# Recognition of a Streptomyces ricin B lectin domain protein by a minibinder

The target was a ricin B lectin domain-containing protein from Streptomyces, possibly represented here by a single domain. Its site was a largely nonpolar surface of β-strands with adjoining loops. The binder had 63 residues.

Target sequence: MARIARTALTAAAGLAALLGGATTAHAEPNTTYFRFAAEHSGKCLTVAGGSLANGAAAVQSTCTTGDNQLFALKPAGQGHFMIQAKHSGRCLTTGADLNWKVQQKWCTSDLSTQRWRMVLVDMTTGLHQLRPVDQPAYCLTVPDYSTADGVQPGIGQCQNVSPQRWTATASVS

Starting binder: NKALEKIKEAKKYAIDNGLKDEETLKDFEKFEKLAEEKPEVFTESRLATIKAFAEAGIMPLNQ

Computed backbone of the complex, before any changes:
Amino acid sequence: MARIARTALTAAAGLAALLGGATTAHAEPNTTYFRFAAEHSGKCLTVAGGSLANGAAAVQSTCTTGDNQLFALKPAGQGHFMIQAKHSGRCLTTGADLNWKVQQKWCTSDLSTQRWRMVLVDMTTGLHQLRPVDQPAYCLTVPDYSTADGVQPGIGQCQNVSPQRWTATASVS
Amino acid sequence: NKALEKIKEAKKYAIDNGLKDEETLKDFEKFEKLAEEKPEVFTESRLATIKAFAEAGIMPLNQ
């Protein structure tokens, strides 16, 4: 009779909350993080130097395993999302008073300057544009086709060129 | 085919997370057709990313 369940190997609840003993403590990894690499350089969107500071620059930099290159996409309604850096918990921000450069700042869900859209522009290779909601024809762009570490992206008119095209890779940990 | 199965799984996650408008469903139809015709373009990393987008309630708009 194959219906007799003799298995006692049900996975035990995690022990992260150990002081309670027999209760189920289950950590759910609800946040998925993404790494974004610019097509032209192969380099990753990065909060410069792993800074925790409000106003620290986003830059392109050689891809690493660092948490300052990992971002959660937090839905903000209307197909928009905020881009939250894992290491700092701060959100990528742009706008006219930043000359459309990109910085991390405290997350504020009411600010359109922290809201982004994503457009898939090449299904075969998985290339995306990241567009600020306040300038919907403009794209996160590494200036001058620079391949150097530390170069801060700005917002350029979307022209489907390689410094405006980003792969997104889900981080598995 | 494994790529198609993973794309269909991601579609289910998207629908379960409320991403079920006409544009989103059409985009998954395009993914499904590409997976049927050229499954090799969907690496394991790409499939995981598509699923992760769906689980996060994000659907990149197809241009």
């Amino acid at each position: 009779m194959a219906r007799i369940a003799r298995t006692a190997l049900t996975a035990a609840a995690g022990l992260a909350a150990l002081l309670g003993g027999a209760t189920t403590a289950h950590a759910e990894p609800n946040t998925t993080y993404f790494r974004f690499a610019a097509e032209h350089s192969g380099k990753c969107l990065t909060v410069a130097g792993g800074s925790l500071a409000n106003g620290a620059a986003a830059v392109q930099s050689t891809c690493t395993t660092g948490d300052n290159q990992l971002f959660a996409l937090k839905p903000a309604g209307q197909g928009h999302f905020m881009i939250q850096a894992k290491h700092s918990g701060r959100c990528l921000t742009t706008g006219a008073d930043l000359n459309w450069k990109v910085q991390q700042k405290w997350c504020t869900s009411d600010l359109s300057t922290q809201r982004w859209r994503m457009v898939l522009v090449d299904m075969t290779t998985g290339l995306h544009q990241l567009r600020p909601v306040d300038q919907p024809a403009y794209c996160l762009t590494v200036p001058d086709y620079s391949t150097a570490d530390g170069v801060q992206p700005g917002i350029g008119q979307c022209q489907n060129v390689s410094p405006q095209r980003w792969t997104a890779t889900a981080s598995v940990s | 085919n494994k790529a198609l199965e993973k794309i269909k799984e991601a579609k289910k996650y998207a629908i379960d997370n409320g991403l079920k408008d006409e544009e989103t469903l059409k985009d998954f139809e395009k993914f499904e057709k590409l997976a049927e015709e050229k499954p090799e373009v969907f690496t394991e990393s790409r499939l995981a990313t598509i699923k992760a987008f769906a689980e996060a309630g994000i659907m990149p708009l197809n241009q």

All structures and binding outcomes described here came from computation rather than experiment.

At the start, the binder's third helix laid T49, A52 and F53 on a patch including target F34, L73, M118, H128 and A168. Its C-terminal loop contributed I58 and P60, then ran beside the target strand from M118 to L120. Binder K30, F31, L34, V41 and R46 gathered around the target loop carrying M123 and T124. Each mutant was made from, and compared with, the best design so far, called the reference.

## 1. R46S and F53V

As far as binding the target goes, R46S with F53V was predicted to be highly detrimental. In the third helix, R46 had hydrogen-bonded to the backbone of target M123 and T124, while F53 had covered the nonpolar patch. The mutant could not be placed reliably, so shorter reach at either position was only a plausible explanation.

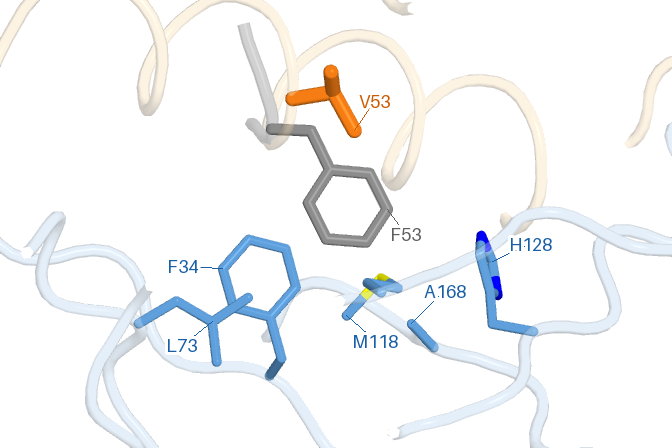
F53V, overlaid on the earlier pose, near target F34, L73, M118, H128 and A168, with the old side chain gray, the new one orange and target residues blue. Throughout, dashed lines are the polar contacts of just the one model drawn; only those that persist from model to model count as bonds in the text.

## 2. T49F and G57L

T49F and G57L in the binder weakened predicted binding. T49 had rested on target F34 and A168 and hydrogen-bonded to the backbone of A168 and A170. In a different pose, the phenylalanine, lacking a hydroxyl, met target F34, L73, M118 and H128, the surface used by binder F53 in the reference. Binder loop position 57 remained peripheral, grazing target Q78 and G79 instead of P75.

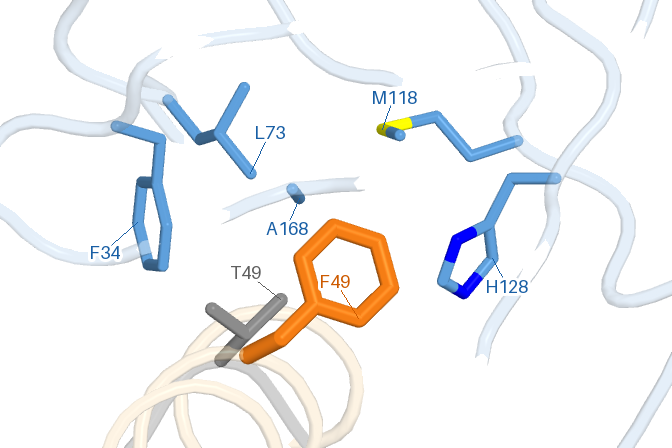
T49F near target F34, L73, M118, H128 and A168, with the old binder overlaid on the new pose.

## 3. K20D and L61S

The effect of K20D and L61S on computed binding was favorable. In the C-terminal loop, S61 kept the leucine's backbone hydrogen bonds with target M118 and L120, and added a hydrogen bond to R117 and contact with V119. A small polar residue may suit this strand edge. Binder position 20 made no lasting target contact, but its contribution could not be separated. Both replacements entered the reference.

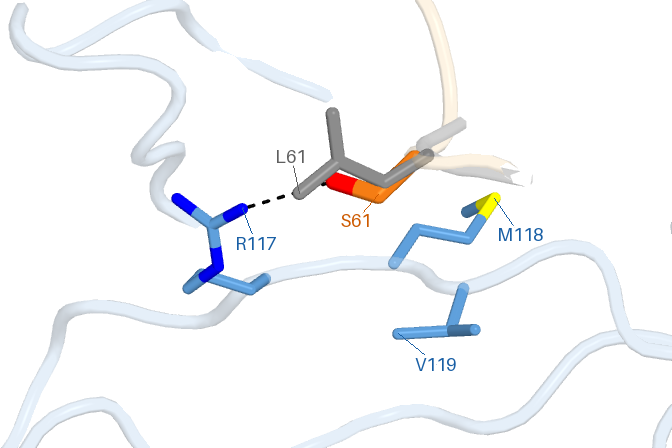
L61S beside target R117, M118 and V119.

## 4. F53Q and S61L

For target binding, F53Q with S61L was predicted to be very harmful. Glutamine retained only target F34 among the ring's partners, suggesting that a polar amide served the nonpolar patch poorly. The restored leucine kept its backbone pairing but touched target R117 without hydrogen-bonding to it, and binder Q63 lost its backbone bond with target L120.

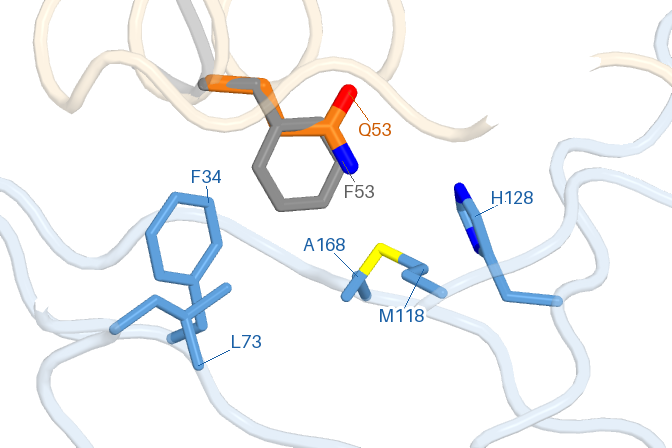
F53Q with target F34, L73, M118, H128 and A168.

## 5. I58F and P60I

I58F and P60I in the binder's C-terminal loop greatly weakened modelled binding. F58 kept target L73 and F81 but exchanged P75 for G79, while binder position 60 left target M118 and H128 for L120. Backbone bonds from binder S61 to target M118 and binder Q63 to target L120 disappeared. Since both replacements were hydrophobic, the loop probably depended on shape, perhaps including proline's rigidity.

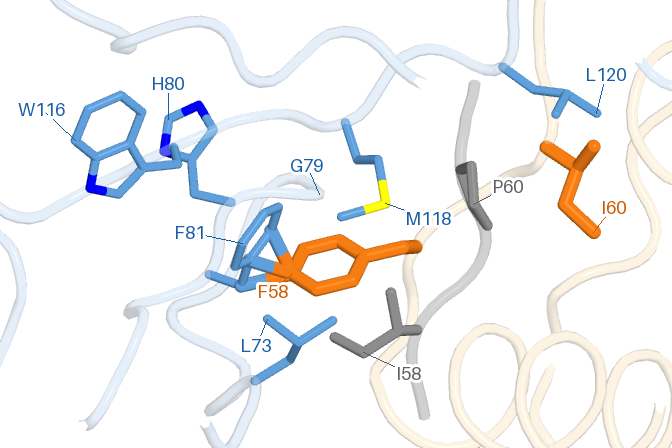
I58F and P60I among target L73, G79, F81, M118 and L120.

## 6. D27T and A54V

The predicted effect of D27T and A54V on binding was favorable, and both were carried into the reference. In the second helix, D27 had grazed target M123; T27 grazed L120 as well. Binder position 54, in the third helix, had no stable target contact with either side chain.

Binder S61 gained a hydrogen bond to the target M118 backbone, while T49 and Q63 lost theirs to target A168 and L120, respectively. These contacts did not clearly explain the gain, although removing a charge near nonpolar residues might have helped.

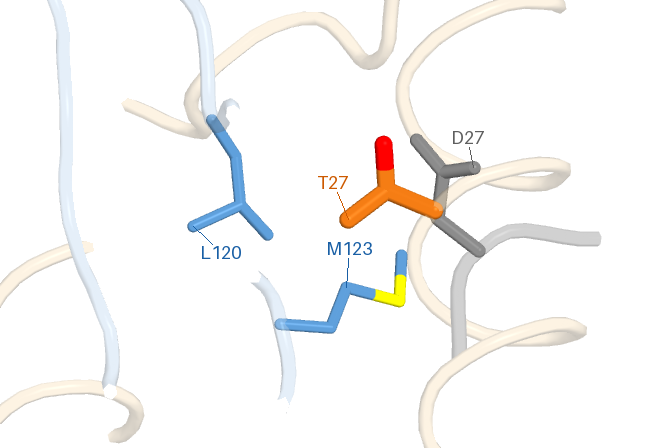
D27T near target L120 and M123.

## 7. F28L and F53M

As far as predicted binding went, F28L with F53M was about neutral. Binder position 28, in the second helix, stayed out of steady contact. M53 retained only target F34 and M118, yet its long nonpolar chain was apparently an adequate substitute. Binder S61 lost its bonds to target M118, while binder N62 gained one to the target L120 backbone. The reference was retained.

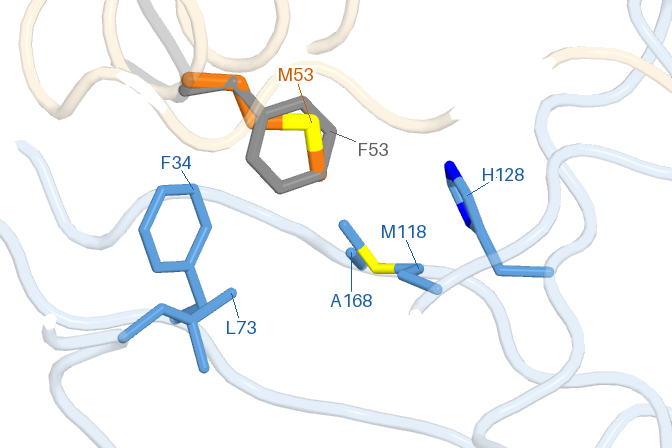
F53M with target F34, L73, M118, H128 and A168.

## 8. F28L and A56L

F28L and A56L in the binder left computed binding much as it was. L28 again made no lasting contact. In the third helix, L56 settled against target F34 and P75, which alanine had only brushed, but binder F53 lost target L73 and H128. The extra bulk may have merely redistributed the packing, and neither replacement was kept.

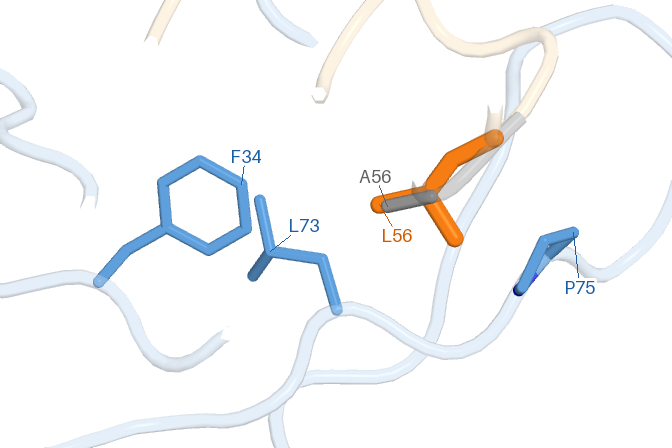
A56L beside target F34, L73 and P75.

## 9. L25M and F53M

The effect of L25M and F53M on modelled binding was roughly neutral, leaving the reference unchanged. Neither residue at second-helix position 25 steadily engaged the target. M53 again held target F34 and M118 while giving up L73, H128 and A168. The same result with a different companion replacement supported the inference that methionine was tolerated here.

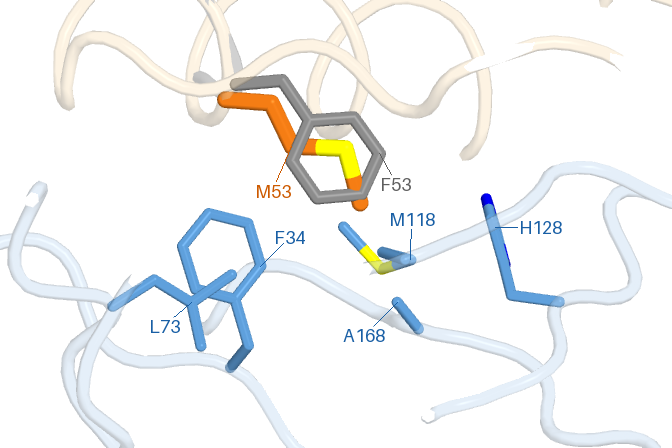
F53M against target F34, L73, M118, H128 and A168.

## 10. L34K and V41S

In terms of target binding, L34K with V41S was predicted to be about neutral, and was not adopted. In the second helix, K34 preserved the leucine's contact with target M123 and added packing and a hydrogen bond to T124. Lysine's hydrocarbon stem can replace some of leucine's surface. Binder loop residue S41 touched target T124 as valine had, so this margin seemed to accept polar residues.

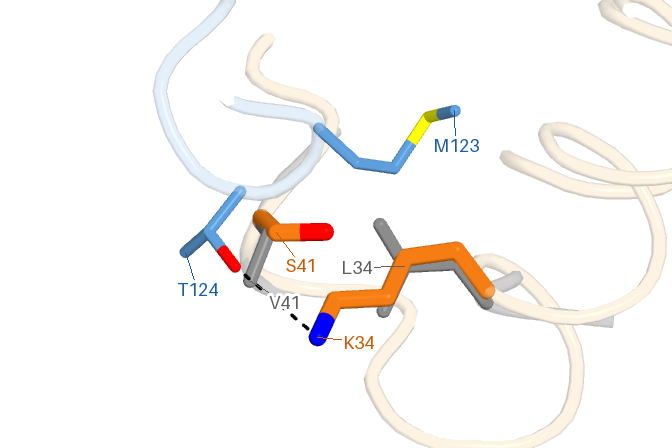
L34K and V41S around target M123 and T124.

## 11. A52T and I58T

A52T and I58T in the binder sharply weakened predicted binding. In a shifted pose, third-helix position 52 kept target F34 but exchanged T32 for L73. Binder T58 kept target F81 and reached G79, losing the isoleucine's contacts with L73 and P75. Binder T49 also lost its packing and its bond to target A170. Crowding at 52, reduced nonpolar surface at 58, or both could have displaced the helix.

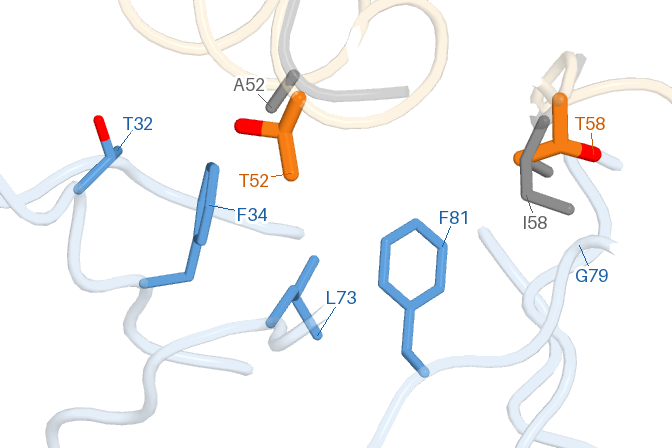
A52T and I58T near target T32, F34, L73, G79 and F81, with the old binder overlaid on the new pose.

## 12. T49I and G57M

The computed effect of T49I and G57M on binding was strongly detrimental. Isoleucine preserved threonine's branching and met target F34, H128 and A168, but the hydrogen bond to A170 was gone. Binder M57 lay against target G79, whereas glycine had skimmed P75. As in mutant 2, the pose changed, and loss of the hydroxyl could not be distinguished from loss of glycine's backbone freedom.

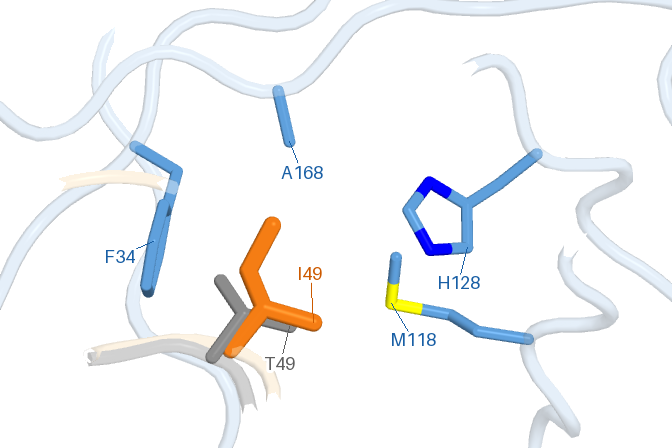
T49I near target F34, M118, H128 and A168, with the old binder overlaid on the new pose.

## 13. L34Y and F53V

As far as binding was concerned, L34Y with F53V was predicted to be highly detrimental. Binder Y34 kept contact with target M123 and added a hydrogen bond to T124. Binder V53, however, scarcely reached target M118, the pose shifted, and binder I58 lost target L73. Together with mutant 1, this suggested that valine was too short for the patch, although it was never tested alone.

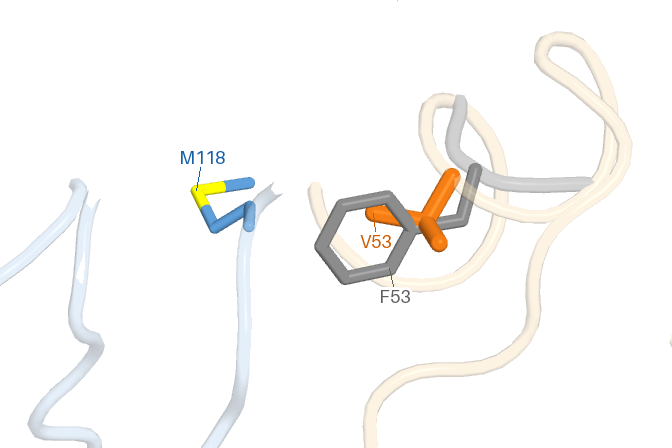
F53V near target M118, with the old binder overlaid on the new pose.

## 14. G57A and S61K

G57A and S61K in the binder greatly reduced expected binding. The pose differed: K61 lay against target Q78, without the serine's backbone pairing to M118 and L120, and binder position 57 brushed target G79 rather than P75. Alanine may have restricted the loop, or lysine may have been unwelcome beside the positively charged target R117.

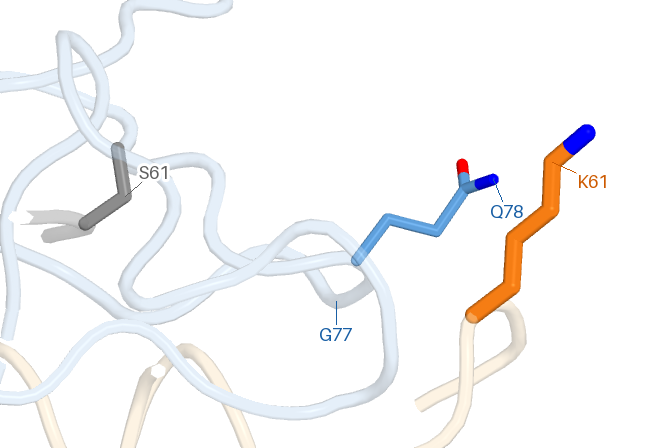
S61K near target G77 and Q78, with the old binder overlaid on the new pose.

## 15. F31M and R46Q

The effect of F31M and R46Q on predicted binding was close to neutral, and the reference stood. Second-helix M31 kept target M123 but lost L120. Binder Q46 preserved the hydrogen bond to the target T124 backbone, though not to M123. An amide could apparently do part of arginine's work, perhaps aided by new bonds from binder T49 and N62 to the target backbone.

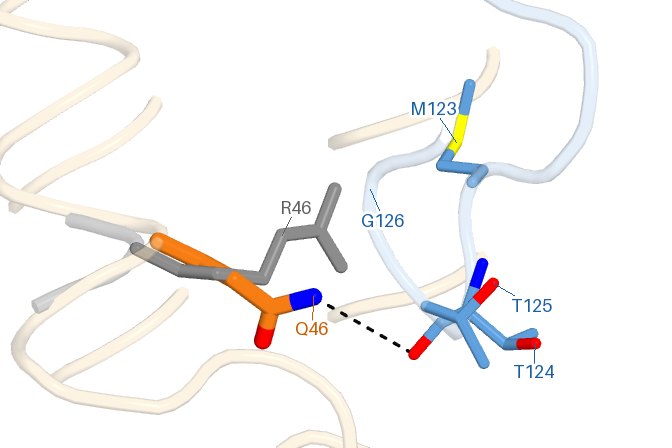
R46Q beside target M123, T124, T125 and G126.

## 16. K30Q and F31W

For modelled binding, K30Q with F31W was essentially neutral, and neither was retained. Both second-helix positions kept their partners, Q30 touching target M123 and W31 touching target L120 and M123, while binder V41 lost target T124. The larger ring seemed to fit without finding additional partners.

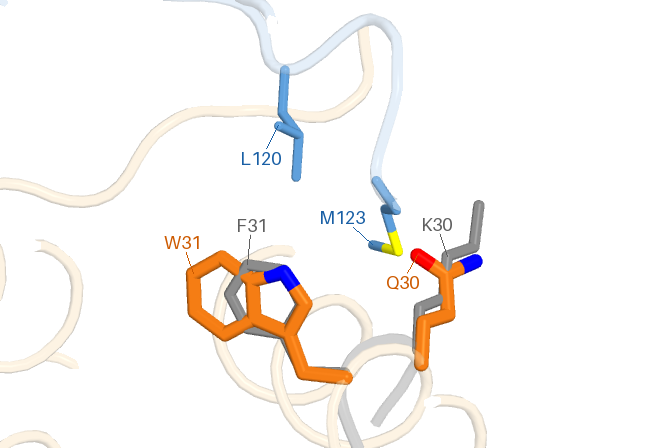
K30Q and F31W against target L120 and M123.

## 17. P60A and S61L

P60A and S61L in the binder severely weakened computed binding. Proline had contacted target M118, L120 and H128, and serine had paired with the backbone of that same M118–L120 strand. No dependable pose emerged. Because leucine had supported this pairing in the starting design, the missing proline was a reasonable suspect, though both replacements may have contributed.

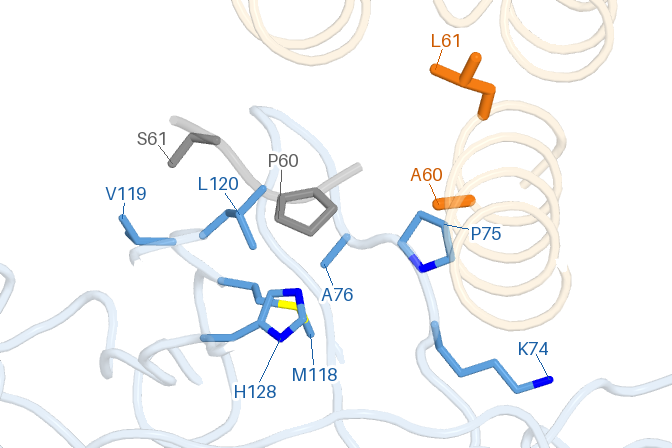
P60A and S61L, overlaid on the earlier pose, with target P75, M118, V119, L120 and H128.

## 18. L34D and R46L

The predicted effect of L34D and R46L on binding was strongly detrimental. Both new side chains touched target M123, but leucine could not reproduce arginine's hydrogen bonds to the loop backbone. Aspartate, unlike the tolerated lysine, offered little hydrocarbon to place against the methionine. Either could have mattered, and binder K30, V41 and T49 also lost packing contacts.

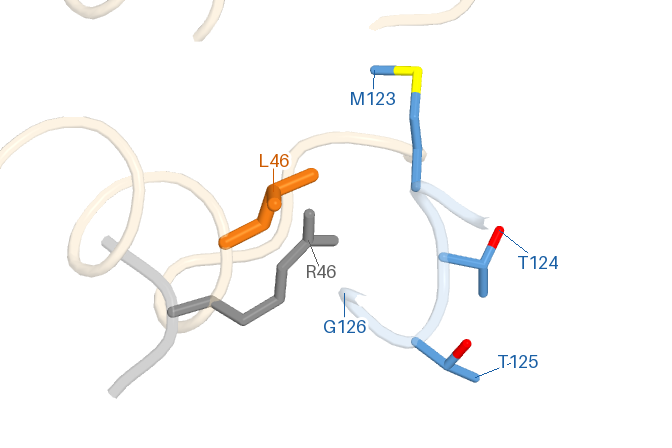
R46L beside target M123, T124, T125 and G126.

## The resulting design

Mutant 6 was the best design overall, carrying K20D, D27T, A54V and L61S. It was predicted to bind far better than the starting binder, with a confidently modelled interface.

Final binder: NKALEKIKEAKKYAIDNGLDDEETLKTFEKFEKLAEEKPEVFTESRLATIKAFVEAGIMPSNQ

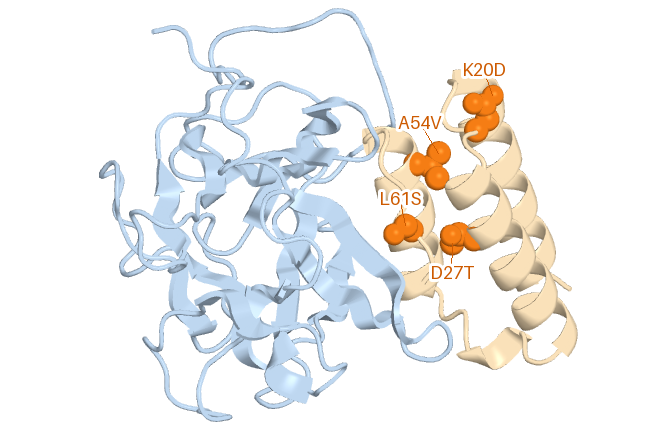
The final complex, with the target pale blue, the binder pale orange and side chains differing from the start as orange spheres.

## What this target wants from a binder

Because replacements came in pairs, preferences at single positions remain inferences. The predictions favored a large nonpolar side chain, phenylalanine or methionine, at binder position 53 over target F34 and M118. Beside it they favored a small A52 and a T49 able both to pack and to hydrogen-bond to the target backbone.

In the binder's C-terminal loop, they favored G57, I58 against target L73, P75 and F81, and P60 followed by S61 paired with the target M118–L120 strand. Binder position 46 appeared to need a long hydrogen-bond donor, arginine or glutamine, reaching the target T124 backbone. Binder positions 30, 31, 34 and 41 accepted some variety, while D20, T27 and V54 accompanied predicted gains with little direct contact.

The predictions argued against valine or glutamine at binder position 53, serine or leucine at 46, aspartate at 34, bulky nonpolar residues at 49, and replacements that disturbed the C-terminal loop's shape or its pairing with the target strand.